Recognition of a Ligilactobacillus DUF1934 protein by a nanobody

A tyrosine set between a proline and a glycine marked one loop of the target, a DUF1934 domain-containing protein from Ligilactobacillus. Beside it lay strands bearing hydrophobic and polar side chains. All structures and binding effects described here were computed, and none was measured.

Target sequence: MENGIPVKVDVRTRQIQSGEKNDYSQKFDGRLSIKNQTLYLRYDESSEARVTFKVCEDDVYLSRKSGQMRLKLHFNENVKFETSYLTPYGAVELRCETDCFKFDYDRKVQSGSLTIDYRLFTGDEILGEYKIRLQFAA

Starting nanobody: QVQLQESGGGLVQPGGSLRLSCAASGFTPNIIEERWYRQAPGEEREFVAFIRVYSGRTNYADSVKGRFTISRDNGKNTLYLQMNSLKPEDTAVYFCVAISLYGGGSWGQGTQVTVSS

Structure prediction before any mutation:
């Protein structure tokens, strides 16, 4: 039995790369649940990765996991989050700095949106700038 | 899904040059860096070079520094390895990979480089 209600998830991402912008958009079938005012959104990607967004008042947690890959990020505008990104080629030490995020949820239609702008670093080196625009609807 | 395909290998005399290409098809979002690896017969794969996608910063294994140059054409989504002053020790199958927030791809077939008289 799967927890939560079924939703359609539309994820758009942008990466800024050497002054150029690269956009990606994909749609998924996901599950939405709410526990103690915390919202959980889960879906499976075509790469067999399980993706979970956990949305709290001032925090968003992202988990993407499959096989030998595990990425965990914490988005909070006042937190410089450090994590070890596990890949098939070994671990990559990351620091995530959140530039902004916005979460909107309409309980009547059980739909909402999540906006996250962030940068990733390793040590003092910037690795990239990223934007997530996610929409979900029951 | 990104698919990577290496090309440009071949047989060359010591002191010669080759340019390897790695063409990407499809789209892999949020790429952090791209790398070249090589594997000689009976040995483990070893790191050759990387290029950071955002900054363009490069890094090389000591054994190839000064002789090899990694580069990327962002417009063609293609990674290159210029190999100069080749030595018999450089004989190997060469592989490219991309590291992204969505994980890495699988190892491809690679391209054979043979340096022999």
């Amino acid at each position: 039995m799967e927890n939560g209600i079924p939703v359609k998830v539309d994820v758009r991402t942008r990466q800024i790369q050497s002054g150029e912008k690269n956009d990606y958009s994909q749609k998924f079938d996901g599950r939405l649940s709410i526990k103690n005012q915390t919202l959980y959104l889960r879906y499976d990607e075509s790469s067999e990765a399980r993706v979970t967004f956990k949305v709290c008042e001032d925090d968003v947690y992202l988990s993407r996991k499959s096989g030998q890959m595990r990425l965990k990020l914490h988005f909070n505008e006042n937190v410089k989050f450090e994590t070890s990104y596990l890949t098939p080629y070994g671990a990559v030490e990351l620091r995530c700095e959140t530039d902004c995020f916005k979460f909107d949820y309409d309980r009547k239609v059980q739909s909402g949106s999540l906006t996250i702008d962030y940068r990733l670093f390793t040590g003092d080196e910037i690795l990239g700038e990223y934007k997530i625009r996610l929409q979900f609807a029951a | 899904q990104v698919q990577l395909q290496e090309s440009g290998g071949g047989l060359v005399q010591p002191g010669g040059s080759l340019r390897l290409s790695c063409a990407a098809s499809g789209f892999t979002p949020n790429i952090i860096e791209e790398r070249w690896y090589r594997q000689a017969p009976g040995e483990e794969r070893e790191f050759v070079a990387f290029i950071r996608v955002y900054s363009g910063r490069t890094n090389y294994a000591d054994s190839v520094k000064g002789r090899f140059t990694i580069s990327r054409d962002n417009g063609k989504n293609t990674l290159y390895l210029q190999m100069n002053s080749l030595k018999p020790e450089d004989t190997a199958v060469y592989f490219c990979v991309a590291i992204s927030l969505y994980g890495g791809g699988s190892w491809g077939q690679g391209t054979q480089v043979t340096v022999s008289s």

Residues are numbered sequentially along each chain, without an antibody numbering scheme. At the start, the binder's CDR3 lay against that tyrosine, target Y89, and reached target Y85 and L71. CDR1 met target Q15 and Y24, while CDR2 met target Q17, S18 and E125 through E129. Each mutant was made from, and compared with, the best design so far, called the parent.

1. When the binder took on R52G/Y54R, the predicted result was a loss of binding. In CDR2, glycine gave up the salt bridge from R52 to target E125. Arginine at 54 hydrogen-bonded to target S18 and the I126 backbone but lost the tyrosine's contacts with I16, G128 and E129. The pose shifted, and neither swap could be blamed alone.

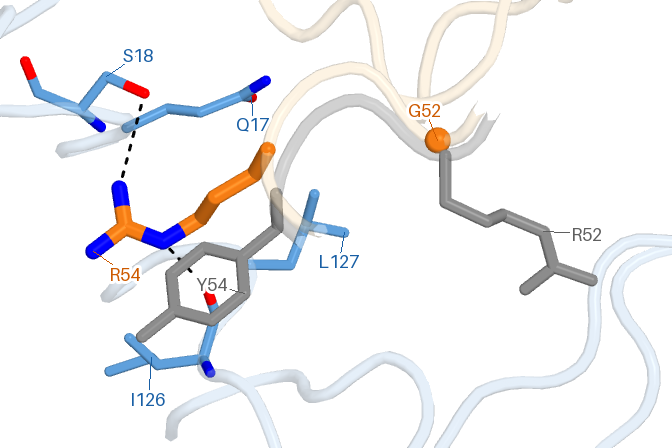
R52G/Y54R near target Q17, S18, I126 and L127, with the old binder laid onto the new pose, old side chains gray, new ones orange and target residues blue. Each close-up shows one of several predicted models, with close polar atoms joined by dashes; the text counts only contacts that most of the models share.

2. Once N30E/L101F was made, the binder was predicted to grip the target more loosely than the parent did. In CDR1, E30 lost the backbone hydrogen bond to target Q15. In CDR3, F101 reached target L73 and L94 but lost its contact and backbone bond with Y85. The pose moved, and the two effects could not be separated.

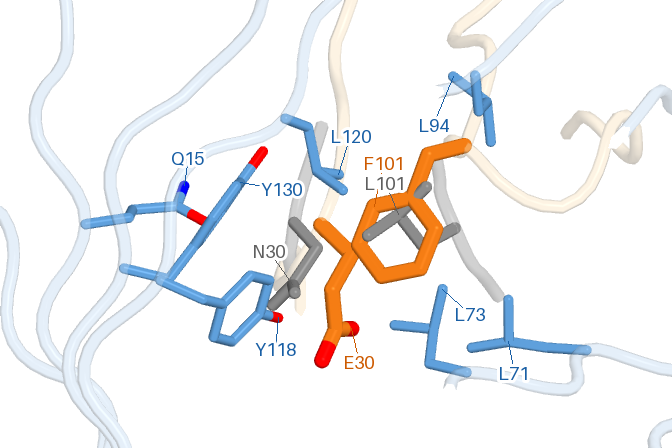
N30E/L101F near target Q15, L71, L73, L94 and Y130, with the old binder laid onto the new pose.

3. F27W/I99F on the binder: predicted binding fell far below the parent's. W27 in CDR1 spread over target V11 and Y24 through Q26, and hydrogen-bonded to E45. F99 in CDR3 left target Y89 for T87, and neighboring S100 lost its backbone bond to target Y85. The larger rings together may have unseated CDR3.

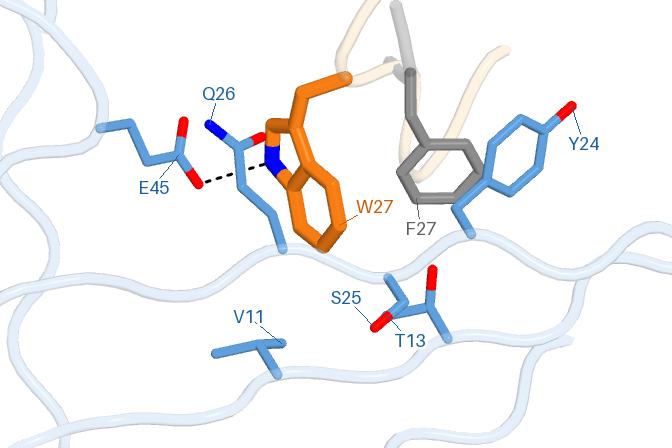
F27W near target V11, Y24, Q26 and E45, with the old binder laid onto the new pose.

4. With V53I in the binder, the predicted result was an improvement in binding, and this mutant became the parent. Both side chains at this CDR2 position rested against target Q17, though the isoleucine model lacked a backbone bond to target S18. The extra carbon may have covered the glutamine better, but no new contact explained the gain.

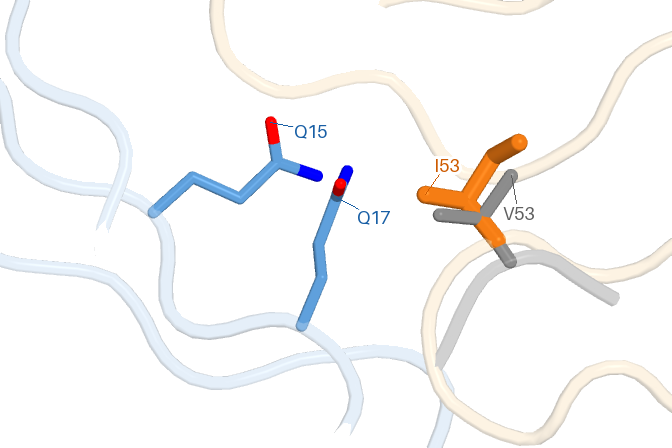
V53I beside target Q15 and Q17.

5. Once G105W was made, the binder was expected to hold the target far more loosely than the parent did. This CDR3 glycine had only grazed target P88 and Y89. Tryptophan pressed against both, but binder V97 and I99 lost Y89, and binder S100 lost its bond to target Y85. The new ring apparently displaced more useful contacts.

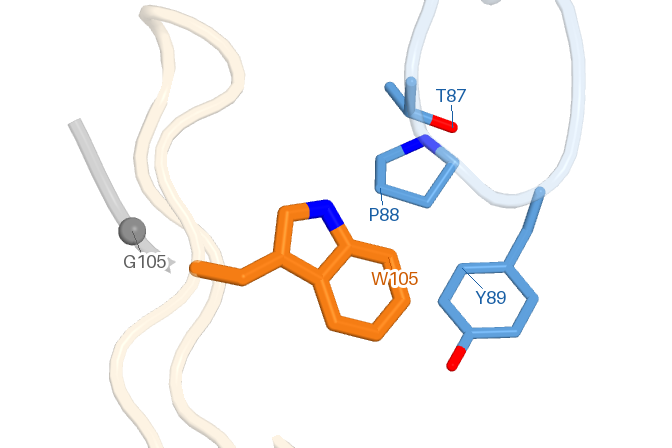
G105W beside target T87, P88 and Y89.

6. Y54N/Y102N on the binder: predicted binding rose above the parent's, and both swaps were carried forward. N54 traded the tyrosine's broad coverage for contact with target Q17 and L127 and hydrogen bonds to the S18 and I126 backbones, a natural role for a short amide. In CDR3, N102 only skimmed the surface where tyrosine had met target T13, E45 and R64. Binder S55 gained a bond to target E125, and framework Y37 one to the target Y89 backbone. Neither swap could claim the credit alone.

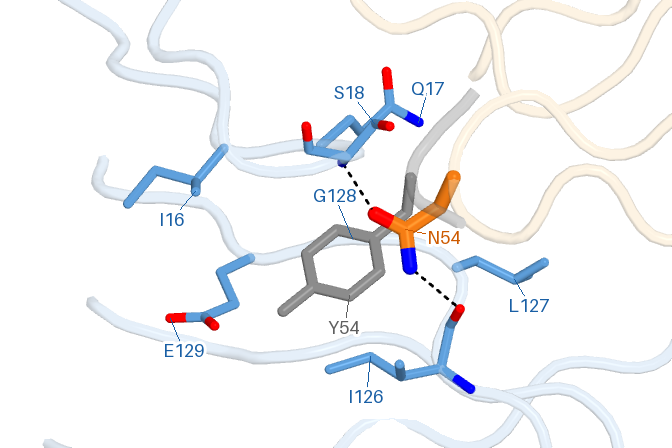
Y54N among target Q17, S18, I126, L127 and E129.

7. When the binder took on R52S, the predicted result was a large loss of binding. Serine still hydrogen-bonded to target E125 but could not replace the salt bridge, and binder F27 and P29 came away from target Y24. The acidic partner seemed to need a long, positively charged side chain.

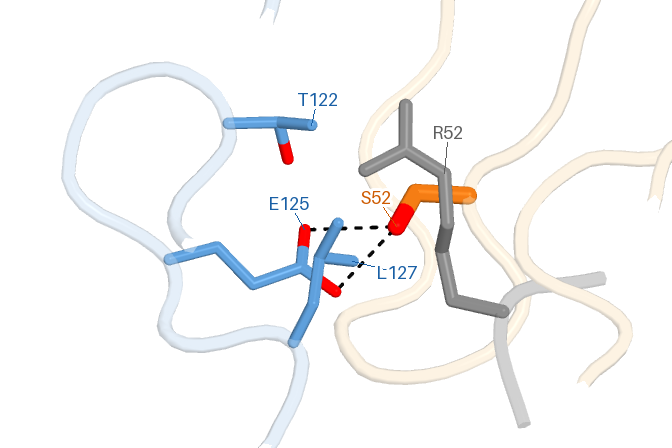
R52S near target T122, E125 and L127.

8. Once I32L was made, the binder was predicted to grip more tightly than the parent did, and the swap was kept. This CDR1 side chain moved from target L127 to Y85, while binder R57 gained a salt bridge to target D124. Leucine branches farther from the backbone than isoleucine, which may have let it settle against the aromatic ring.

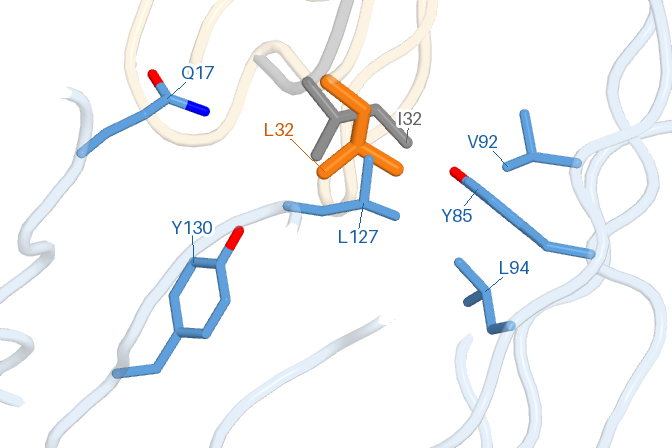
I32L among target Y85, V92, L94 and L127.

9. F27A/S55F on the binder: computed binding dropped steeply from the parent's. Alanine lost the phenylalanine's contact with target Y24. In CDR2, F55 replaced a hydrogen bond to target E125 with a nonpolar ring, a poor partner for a carboxylate. Either change could have been costly.

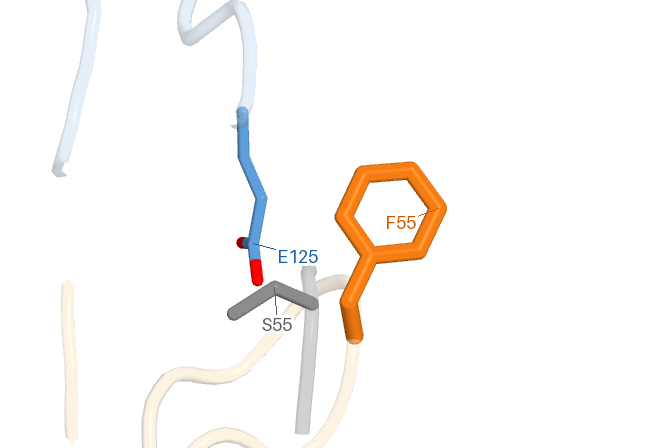
S55F beside target E125, with the old binder laid onto the new pose.

10. With N102F in the binder, the predicted result was a large loss of binding. Asparagine had made only glancing contacts, whereas phenylalanine lay against target Q15 and formed a backbone bond to target R64. However, binder N30 lost its backbone bond to Q15, and F27 left target Y24. The ring probably intruded where CDR1 had docked.

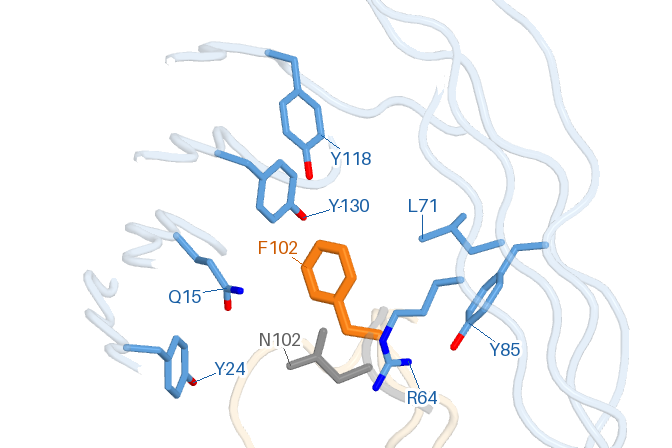
N102F among target Q15, Y24, R64 and Y85.

11. Once G103T was made, the binder was expected to hold more loosely than the parent did. This CDR3 glycine had brushed target M69 and Y85, while threonine met target Y89. Binder L32 lost Y85, R35 its bond to the target A91 backbone, and R57 its salt bridge to target D124. A branched residue may have strained the loop.

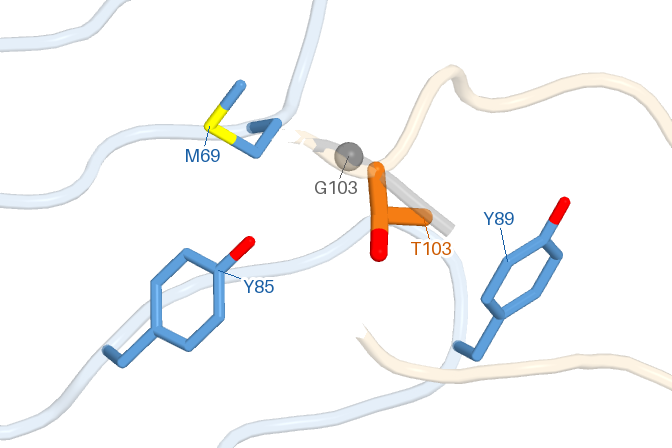
G103T near target M69, Y85 and Y89.

12. L101D on the binder: predicted binding fell far below the parent's. Leucine had nestled among target L71, L120 and Y130. Aspartate kept the backbone bond to target R64 but lost those contacts, presumably because a short, charged group did not suit the hydrophobic patch.

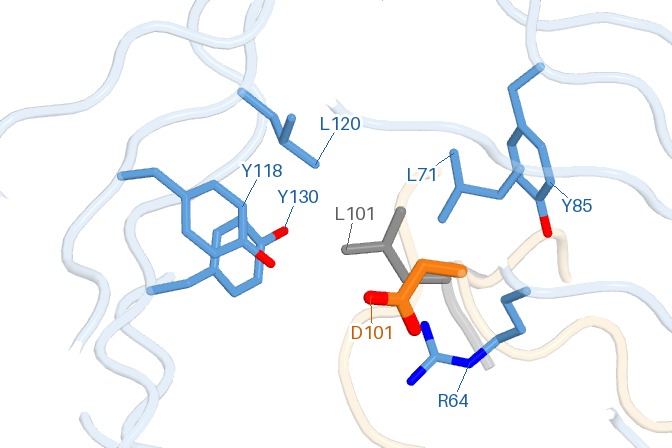
L101D among target R64, L71, L120 and Y130.

13. When the binder took on L101F, the predicted result was a large loss of binding. The ring kept target L71 and L120 and added L73, L94 and Y118, but gave up Y130 and the backbone bond to R64. Binder I53 also lost target Q17. Accommodating the extra bulk seemed to disturb the surrounding fit.

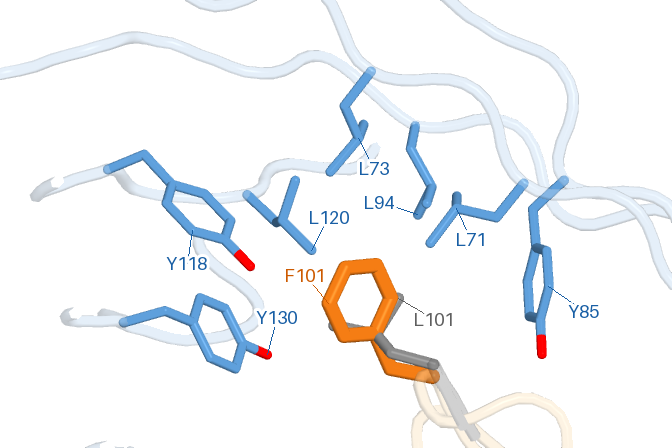
L101F among target L71, L73, L94, Y118 and L120.

14. Once L101V was made, the binder was predicted to grip far more loosely than the parent did. Valine kept target L71 and the backbone bond to R64 but no longer reached L120 or Y130. Together with the aspartate and phenylalanine mutants, this suggested that the patch selected for size and shape as well as hydrophobicity.

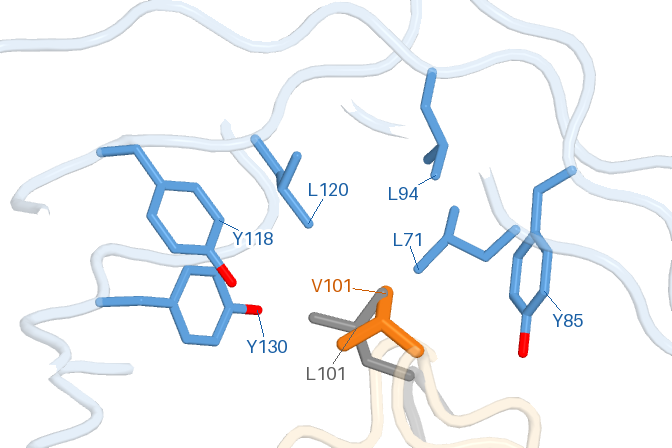
L101V among target L71, L120 and Y130.

15. G105Q on the binder: modelled binding was sharply down from the parent's. Q105 gained side-chain contact and a backbone bond with target Y89, yet binder I99 lost target G90, and R35 lost its bond to target A91. As with tryptophan, a side chain here appeared to disturb the seating of the target loop.

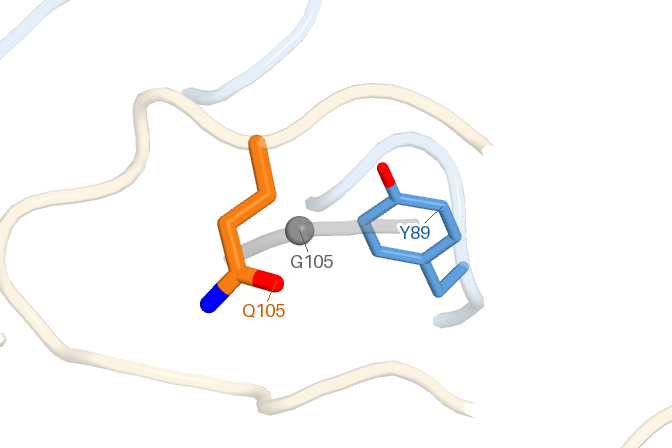
G105Q beside target Y89.

16. With I53V in the binder, the predicted result was essentially no change in binding, and the parent was retained. Both residues touched target Q17 and made a backbone bond to target S18. The earlier advantage of isoleucine was therefore not evident in this background.

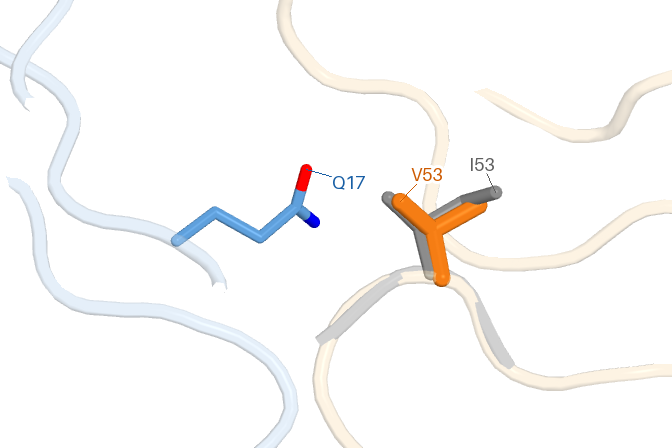
I53V beside target Q17.

17. Once R52S was made, now alongside L32, the binder was expected to hold far more loosely than the parent did. Serine only grazed target E125 and L127, the salt bridge vanished, and binder I53 lost target Q17 and S18. Arginine again appeared to anchor CDR2.

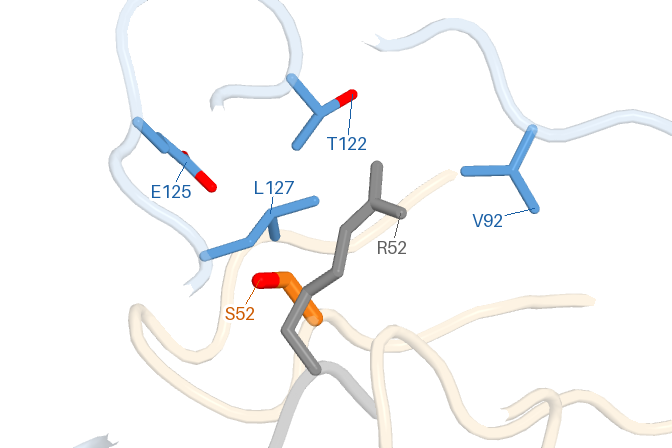
R52S near target V92, T122, E125 and L127.

18. N54Y/G104P on the binder: predicted binding was down from the parent's. Tyrosine regained its broad coverage and its bond to target E129 but lost the asparagine's bond to the target I126 backbone. In CDR3, proline met target M69 and P88, where glycine had only brushed Y89. Binder L32 lost target Y85. Loop stiffening may have contributed, but the swaps were not tested separately.

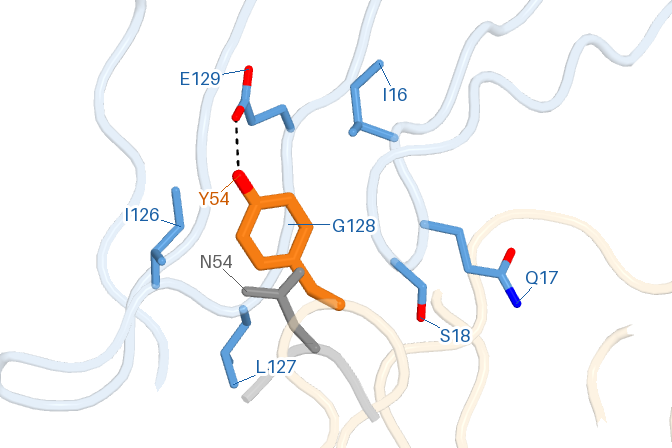
N54Y among target I16, S18, I126, L127 and E129.

The best design overall was mutant 8, which carried I32L/V53I/Y54N/Y102N. It was predicted to bind far better than the starting nanobody, and its interface was modelled with confidence.

Final nanobody: QVQLQESGGGLVQPGGSLRLSCAASGFTPNILEERWYRQAPGEEREFVAFIRINSGRTNYADSVKGRFTISRDNGKNTLYLQMNSLKPEDTAVYFCVAISLNGGGSWGQGTQVTVSS

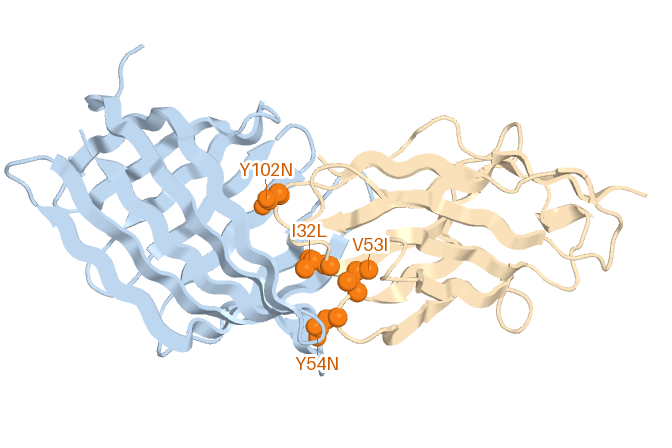
The final complex, with the target pale blue, the binder pale orange and side chains that differ from the start as orange spheres.

The predictions favored a binder with leucine at 101 for the hydrophobic patch of target L71, L120 and Y130, and arginine at 52 for target E125, supported by binder S55 and R57. They favored leucine at 32 against target Y85 and either isoleucine or valine at 53 against target Q17. Small amides at 54 and 102 were favored as a pair. In the best model, binder F27 and P29 covered target Y24, while V97, I99 and W107 surrounded target Y89 and R35 and Y37 bonded to its backbone.

The predictions argued against losing the arginine at binder position 52, making 101 charged, smaller or aromatic, placing phenylalanine at 102, or replacing the glycines at 103 and 105. Added bulk in CDR3 repeatedly made local contacts at the expense of others across the interface.